Engineer: The target is the 1,4-alpha-glucan branching protein from Psychromonas.

Target sequence: MSIKKQYLKSKPEVKITFEIESKDAADADSISLLSEHNDWQTIEFKKLKSGKFKVAFNVSTATCEGFQYIFQVTNSTGEQSMLLPTGADNYVDNGMNDGGQNAVLKIA

Starting nanobody, numbered sequentially along the chain: QLQLVESGGGLVQAGGSLRLSCTASGSTSKMGWFRQGPGKEREFVAYIYVGPGFTYYADSVKGRFTISRDNAKNTLYLQMNSLKSEDTAVYYCAAQYRGDSNTLVWGKGTRVTVSS

This is the structural model for those sequences.
Amino acid sequence: MSIKKQYLKSKPEVKITFEIESKDAADADSISLLSEHNDWQTIEFKKLKSGKFKVAFNVSTATCEGFQYIFQVTNSTGEQSMLLPTGADNYVDNGMNDGGQNAVLKIA
Amino acid sequence: QLQLVESGGGLVQAGGSLRLSCTASGSTSKMGWFRQGPGKEREFVAYIYVGPGFTYYADSVKGRFTISRDNAKNTLYLQMNSLKSEDTAVYYCAAQYRGDSNTLVWGKGTRVTVSS
Repeated sequence: MSIKKQYLKSKPEVKITFEIESKDAADADSISLLSEHNDWQTIEFKKLKSGKFKVAFNVSTATCEGFQYIFQVTNSTGEQSMLLPTGADNYVDNGMNDGGQNAVLKIA
Repeated sequence: QLQLVESGGGLVQAGGSLRLSCTASGSTSKMGWFRQGPGKEREFVAYIYVGPGFTYYADSVKGRFTISRDNAKNTLYLQMNSLKSEDTAVYYCAAQYRGDSNTLVWGKGTRVTVSS
């Protein structure tokens, strides 16, 4: 699991890249990002020929200090589950009293 | 200010069905149902991510309860089937306010009584 932050010179934005191998994502067939930065809309990871999953997006450094996120994984039978990503800057209670957490990425 | 109004509670016999509704007055990112039985702490029942429609259930209700949402009406539903006496509780609608994932707003609750 890797997380890359690339701060742009020409505008107040950072490009975030998540990369994870299928073996670290419960052998998922597909992975989606659920994130506070876009009001918990999904962004689907692209599955690469290497078997890695990758997603990249930009976040405003002018308006965003950080955001919560989690991965949704779908297995070969179509069953969906949540995966708490590793390597985050912090972890917080997800606020839903289900015993779950969200990962946090710090931006500004 | 986000407000949540529940309805649909009542008395039902074991094995029966009941549908709860919750109308929200504003934008939410996650909505859910929680319950508090007699002498028990409030517990999670189910929640939904409003955007993608992804759902999660407590093990005790999985396969019997279905959470759903009508986005046009800004209304959350809980379809409760195969009801058991242990499902007797006050059921609360709850939501995370859009843009503030640290704030959870609660409805007043609606009482469900399952008789044997």

Analyst: All structures and outcomes here are computed predictions, not measurements.

Engineer: How does Y47W/S101L bind compared with the starting design, our reference?

Analyst: It is predicted to bind far more weakly. In the reference, binder Y47 lies against target M96 and hydrogen-bonds to target D98, while binder S101 hydrogen-bonds to target E36. Both substitutions remove a hydroxyl that serves an acidic partner, which may explain the drop. The candidate has no reliable pose, so its contacts are unknown.

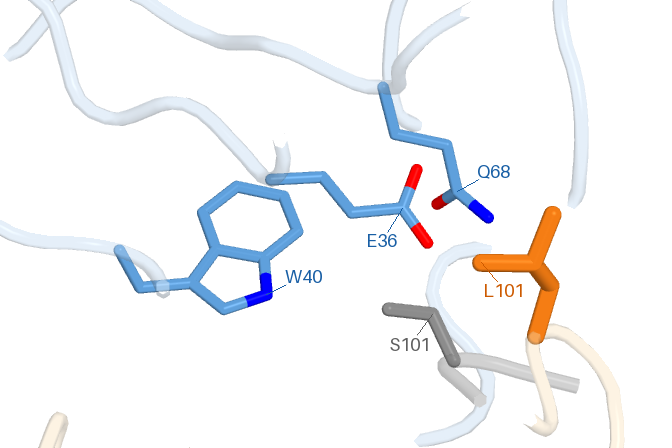
S101L, laid onto the reference pose, with the old side chain gray, the new one orange and target E36, W40 and Q68 blue. In every panel, a dashed line is a polar contact in that particular model; the discussion ignores those that don't recur across predictions.

Engineer: Should I prioritize Y49V/Q96H?

Analyst: No, predicted binding falls sharply. Binder Y49 rests on a hydrophobic patch of target L34, W40 and M82, and binder Q96 hydrogen-bonds to the backbone of target N94. Valine may be too short for that patch, though no dependable structure emerges to check this.

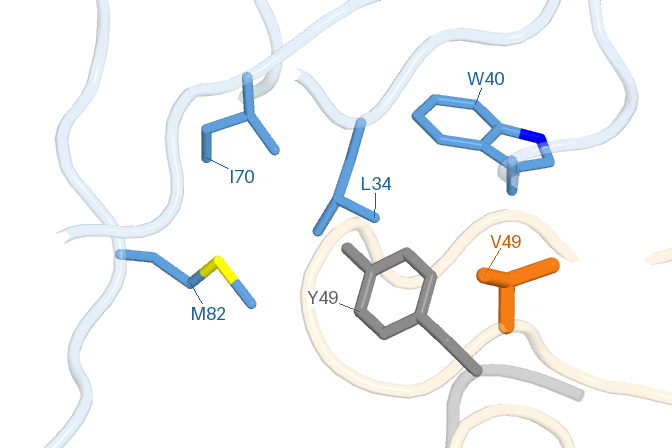
Y49V beside target L34, W40, I70 and M82.

Engineer: Does Y49F/L104A hurt binding?

Analyst: Yes, badly in the prediction, and the binder's placement becomes uncertain. Phenylalanine preserves the ring at binder position 49, whereas alanine removes most of binder L104, which leans on target M96. That makes the shortened leucine the likelier culprit, but neither substitution is isolated.

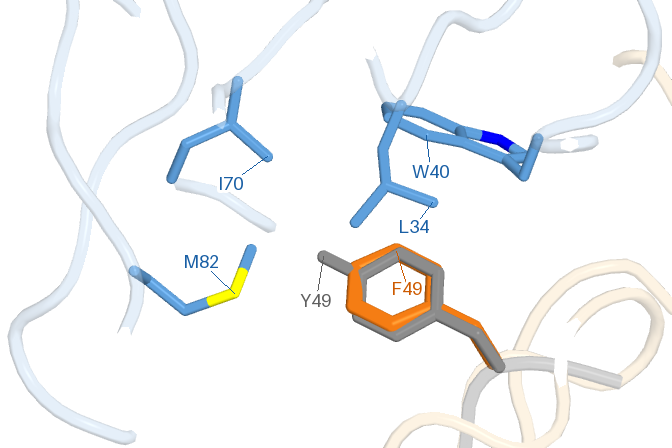
Y49F with target L34, W40, I70 and M82.

Engineer: Is S29D/S101G a gain, a loss or neutral?

Analyst: A large predicted loss. Binder D29 still touches target W40, as the serine does, but binder G101 only grazes target E36 and loses the hydrogen bond. That missing bond, or the cost of placing a charge against tryptophan, could be responsible.

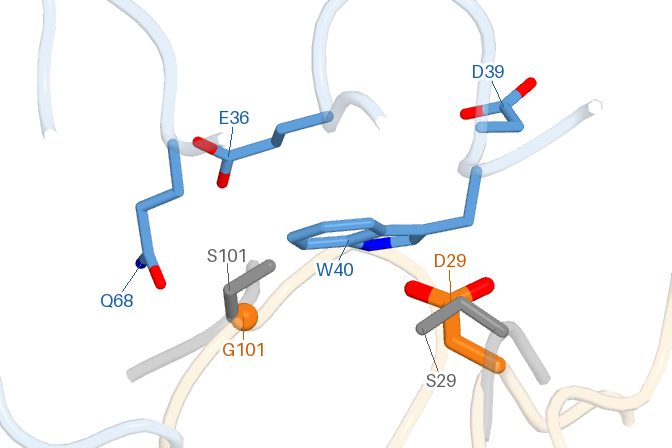
S101G and S29D near target E36, D39, W40 and Q68.

Engineer: Is binding better after Y49L/Q96L/N102R?

Analyst: No, it is modelled as far worse, with no trustworthy pose. The binder gives up its ring on the hydrophobic patch and the glutamine that bonds to target N94. Binder N102 hardly reaches target Q68 in the reference, so the contacts say little about the arginine.

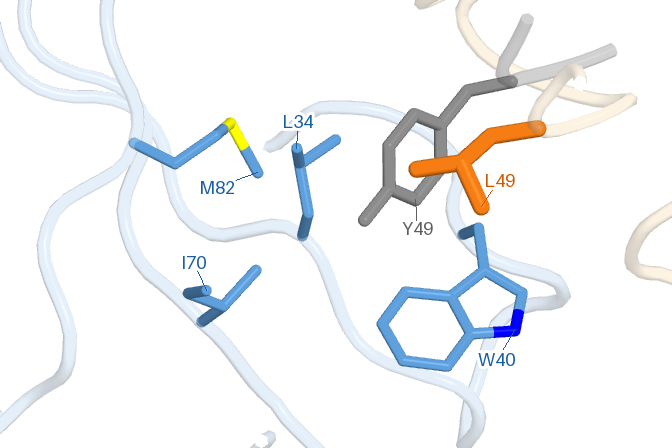
Y49L among target L34, W40, I70 and M82.

Engineer: How does K30F/Q96M compare with the reference?

Analyst: Its expected binding is much weaker. Binder K30 lies against target W40 and M96, and a rigid ring may fit there less well than flexible lysine. Methionine at binder position 96 also lacks glutamine's hydrogen-bonding amide. The new arrangement is unresolved.

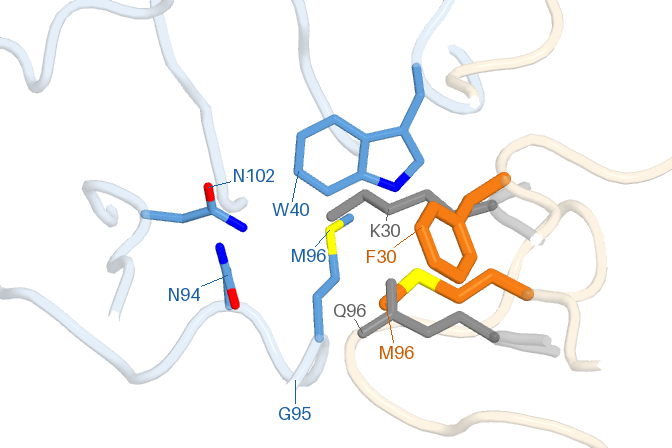
Binder K30F and Q96M with target W40, N94, G95 and M96.

Engineer: Does Y47W/R98L deserve priority?

Analyst: No, computed binding drops steeply, and no clear pose remains. Leucine cannot reproduce the salt bridge from binder R98 to target D39. Tryptophan also replaces the tyrosine bonded to target D98, so two contacts with acidic residues are probably at stake.

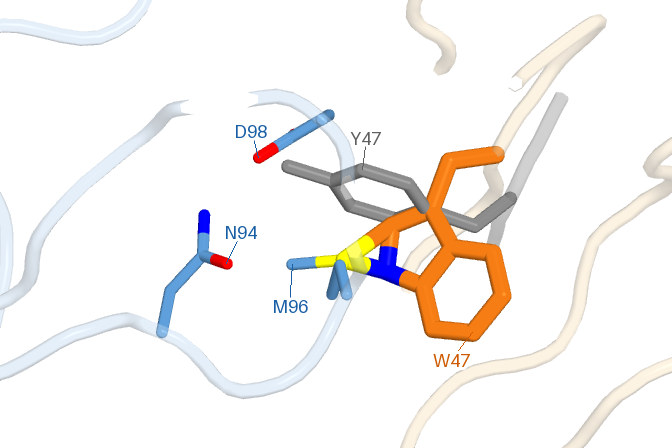
Y47W near target N94, M96 and D98.

Engineer: Does Y47A/F54H weaken binding?

Analyst: Yes, severely, according to the prediction. Alanine strips away the ring that meets target M96. Binder F54 sits on target L34, T42 and Q72, where the more polar histidine may be less at home. The candidate's pose is too uncertain to separate these effects.

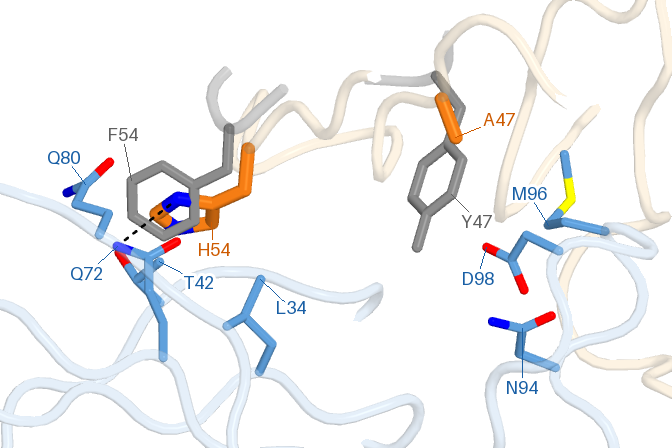
F54H and Y47A with target L34, T42, Q72, M96 and D98.

Engineer: How would you label Y49F/F54L/Q96H: gain, loss or neutral?

Analyst: A predicted loss. Binder F49 and L54 keep their predecessors' partners, but binder H96 bonds to the backbone of target G95 instead of N94. Binder Y47 also loses contact with target D98. With the hydrophobic contacts preserved, the altered hold on this target loop is a plausible cause.

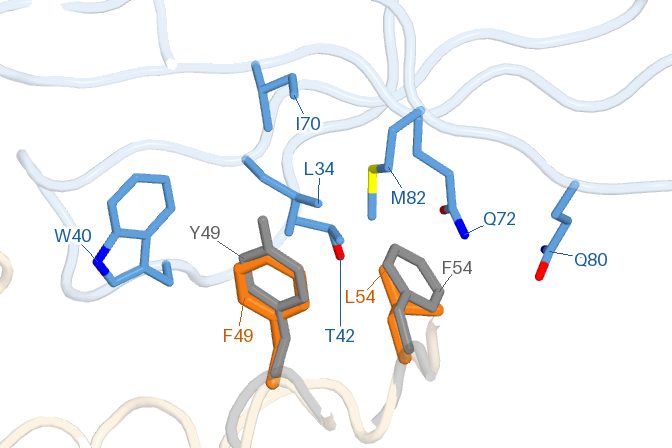
Y49F and F54L beside target L34, W40, T42, Q72 and M82.

Engineer: Is binding better after Y49F/D100G, or not?

Analyst: Better in the prediction, so this candidate becomes the reference. Binder F49 still covers target L34, W40 and M82. Binder D100 has no stable target contact, and the glycine only brushes target E36. Nearby, however, binder N102 now bonds to the backbone of target D93 and rests on target N94, although binder Y47 lets go of target D98. Glycine may help the binder loop settle, or remove an unwelcome charge near an acidic surface, but its contribution is not isolated.

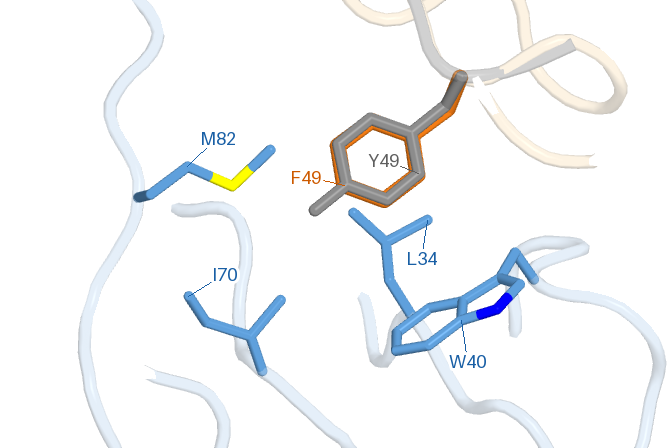
Y49F against target L34, W40, I70 and M82.

Engineer: Describe how Y56D/N102H binds relative to that reference.

Analyst: Far more weakly, as modelled, and without a settled pose. Binder N102 hydrogen-bonds to target Q68 and the backbone of target D93, a geometry histidine may not match. Binder Y56 only skims target M82 and D98, but an aspartate there could repel the latter.

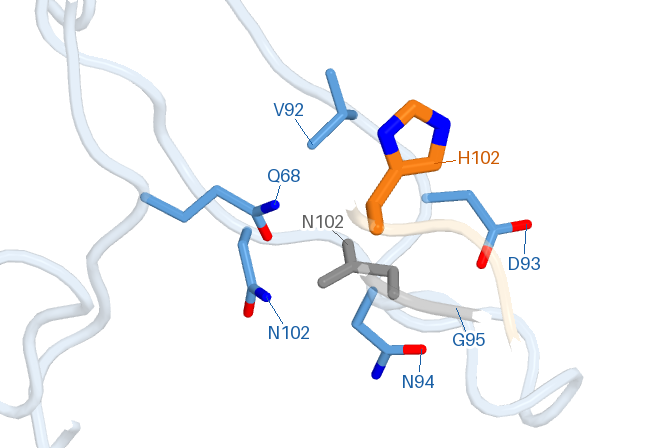
Binder N102H near target Q68, D93 and N94.

Engineer: Should I put F49W/P52W high on my list?

Analyst: No, expected binding falls a long way. Binder W49 adds target I70 to its partners. Binder W52 trades proline's contact with target T42 for L34, Q72, Q80 and M82, hydrogen-bonding to both glutamines, and binder Y47 regains its bond to target D98. Yet binder F54 leaves target L34, T42 and Q72 for M82. The tryptophans may crowd it out, so added contacts need not mean a better fit.

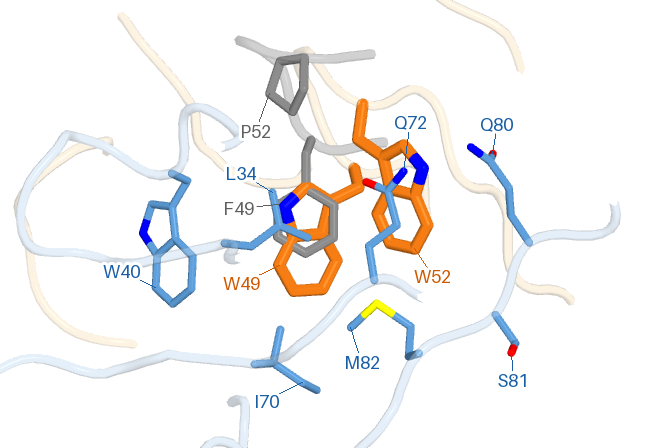
P52W and F49W with target L34, W40, I70, Q72, Q80 and M82.

Engineer: Does F54L/R98Q/L104F hurt?

Analyst: Yes, predicted binding suffers greatly, and the pose is unreliable. Glutamine lacks the charge for the salt bridge to target D39, and phenylalanine may be too bulky where binder L104 meets target G95 and M96. F54L keeps its contacts in an earlier candidate, making it a weaker suspect.

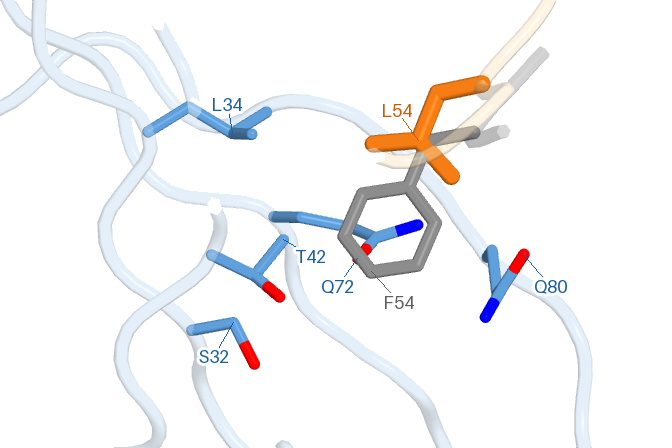
F54L near target L34, T42 and Q72.

Engineer: Gain, loss or neutral for Y47K/P52S?

Analyst: A computed gain, making it the new reference. Binder K47 keeps tyrosine's contact with target M96 and adds a salt bridge to target D98, which suits a hydrocarbon chain with a positive tip. Binder S52 exchanges proline's contact with target T42 for a backbone-to-backbone hydrogen bond with target W40, and binder F54 picks up target Q80. Either substitution could supply the benefit.

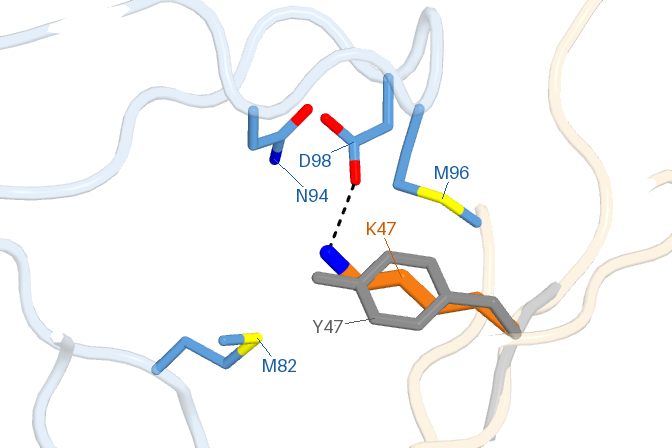
Y47K beside target M82, N94, M96 and D98.

Engineer: Does binding improve with K47A/R98G/L104I?

Analyst: No, it is predicted to be much worse. The binder loses the side chains that reach target D98 and D39, and isoleucine changes the shape presented to target G95 and M96. Removing two positive charges from this acidic site probably matters, though the candidate cannot be placed with confidence.

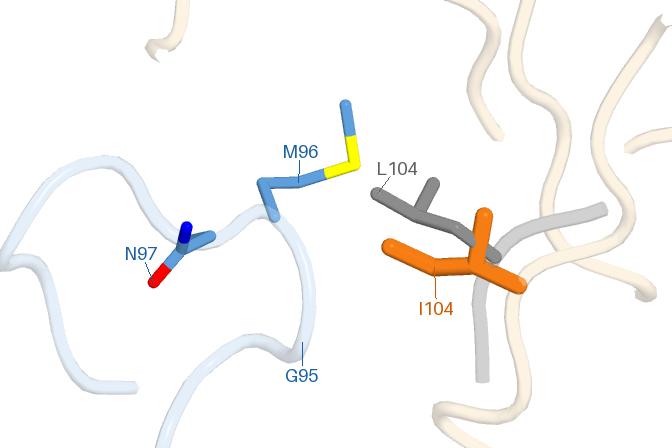
L104I next to target G95, M96 and N97.

Engineer: How does M31V/K47F bind compared with the reference?

Analyst: Its computed binding is far weaker, with no convincing pose. Phenylalanine cannot form lysine's salt bridge to target D98. Binder M31 scarcely touches target M96, so any harm from valine might arise within the nanobody itself.

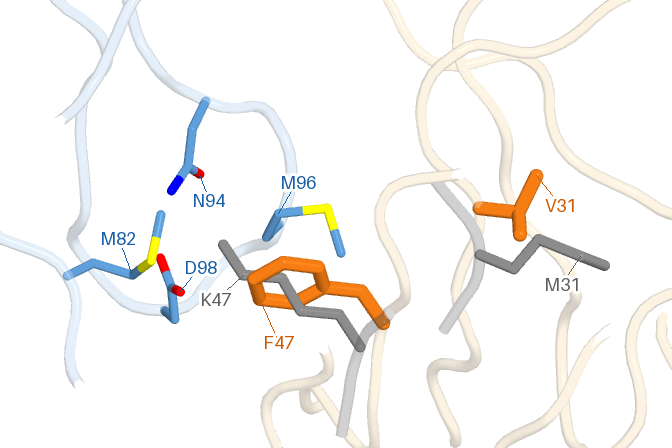
K47F and M31V with target M82, N94, M96 and D98.

Engineer: Should I prioritize K47Y/S52A/F54V?

Analyst: Yes, predicted binding rises, and this becomes the reference. Binder Y47 stays on target M96 without the salt bridge, and binder A52 loses the backbone bond to target W40. Binder V54 keeps target L34 and Q72 but releases Q80, S81 and M82, while binder Y56 settles against target D98. These contacts do not readily explain the gain, but they suggest that neither lost bond is essential.

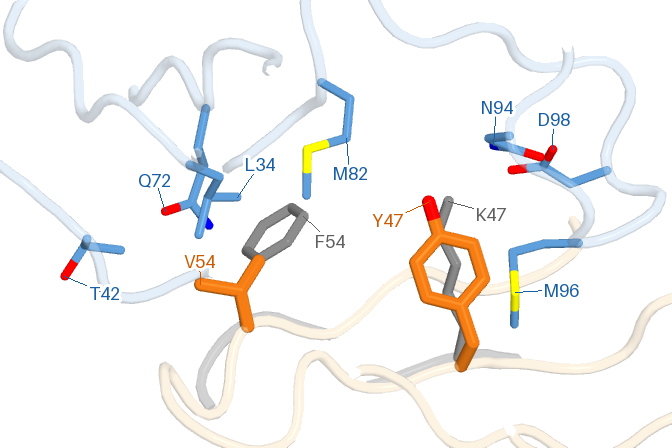
F54V and K47Y near target L34, Q72, M82, M96 and D98.

Engineer: Does F49Y/Q96H harm binding?

Analyst: Yes, the modelled harm is large. Binder Y49 meets the same patch as phenylalanine, but histidine again shifts the backbone bond from target N94 to G95. Binder N102 also loses its bond to target Q68 and its contact with target N94. Glutamine may help hold this network in register, although the added hydroxyl could contribute too.

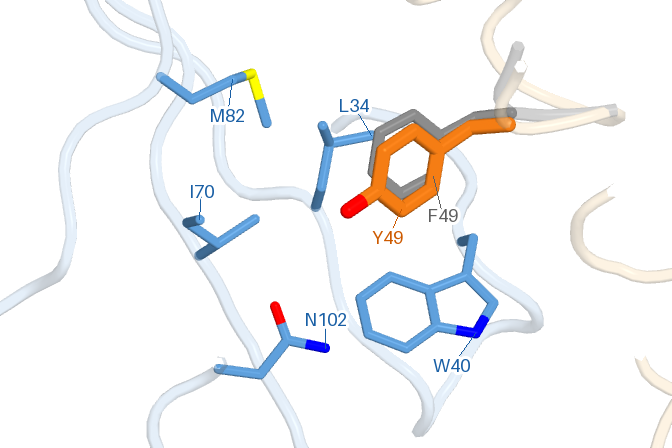
F49Y beside target L34, W40, I70 and M82.

Engineer: Label G51K/A52T/N102G as gain, loss or neutral.

Analyst: A heavy predicted loss, leaving the pose in doubt. Binder G51 and A52 make only glancing contacts around target Q41, where larger residues might not fit. Glycine also removes the side chain of binder N102, the residue that engages target Q68, D93 and N94, which seems the more direct explanation.

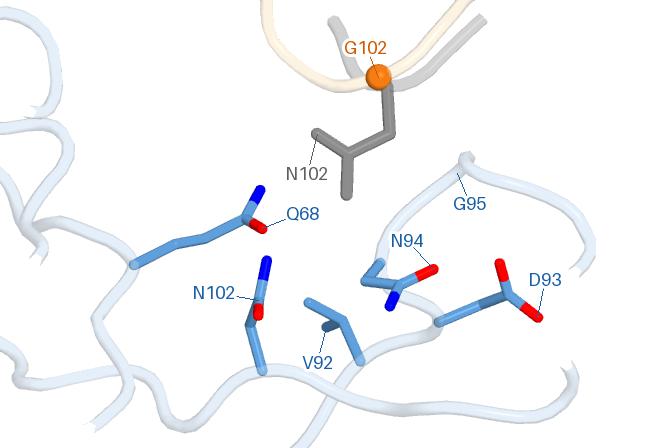
Binder N102G with target Q68, D93 and N94.

Engineer: Which candidate is best overall?

Analyst: The one carrying Y49F/P52A/F54V/D100G relative to the start, with tyrosine back at binder position 47. It is predicted to bind far better than the starting design, with a confidently modelled interface.

Its sequence: QLQLVESGGGLVQAGGSLRLSCTASGSTSKMGWFRQGPGKEREFVAYIFVGAGVTYYADSVKGRFTISRDNAKNTLYLQMNSLKSEDTAVYYCAAQYRGGSNTLVWGKGTRVTVSS

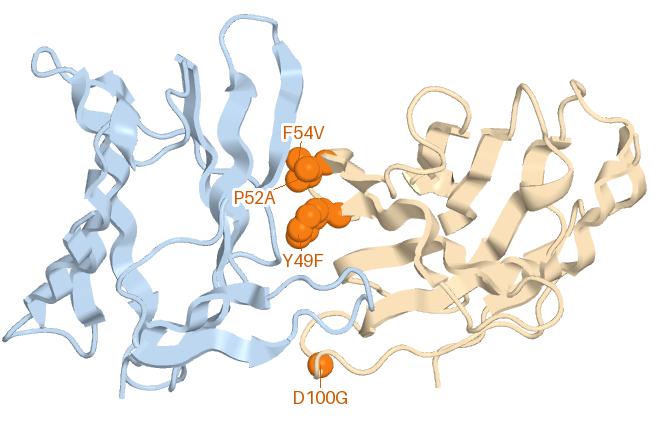
The whole final complex, with the target pale blue, the binder pale orange and side chains that differ from the start as orange spheres.

Engineer: What does this target want from a binder?

Analyst: The predictions favor surrounding target M96 with binder K30, F34, Y47, Q96 and L104, while binder F44 and Y56 rest on target D98. They favor amides at binder positions 96 and 102 to bond with the backbone of target N94 and D93 and with target Q68, plus binder R98 opposite target D39. Phenylalanine at binder position 49 suits target L34, W40 and M82, valine suffices at binder position 54, and small residues suit binder positions 52 and 100.

They argue against paired tryptophans at binder positions 49 and 52, and against alanine, phenylalanine or tryptophan at binder position 47, where tyrosine and lysine both work. Every candidate that replaces binder Q96, R98, S101, N102 or L104 also fares worse. Since the substitutions always come in combination, each of these preferences remains an inference.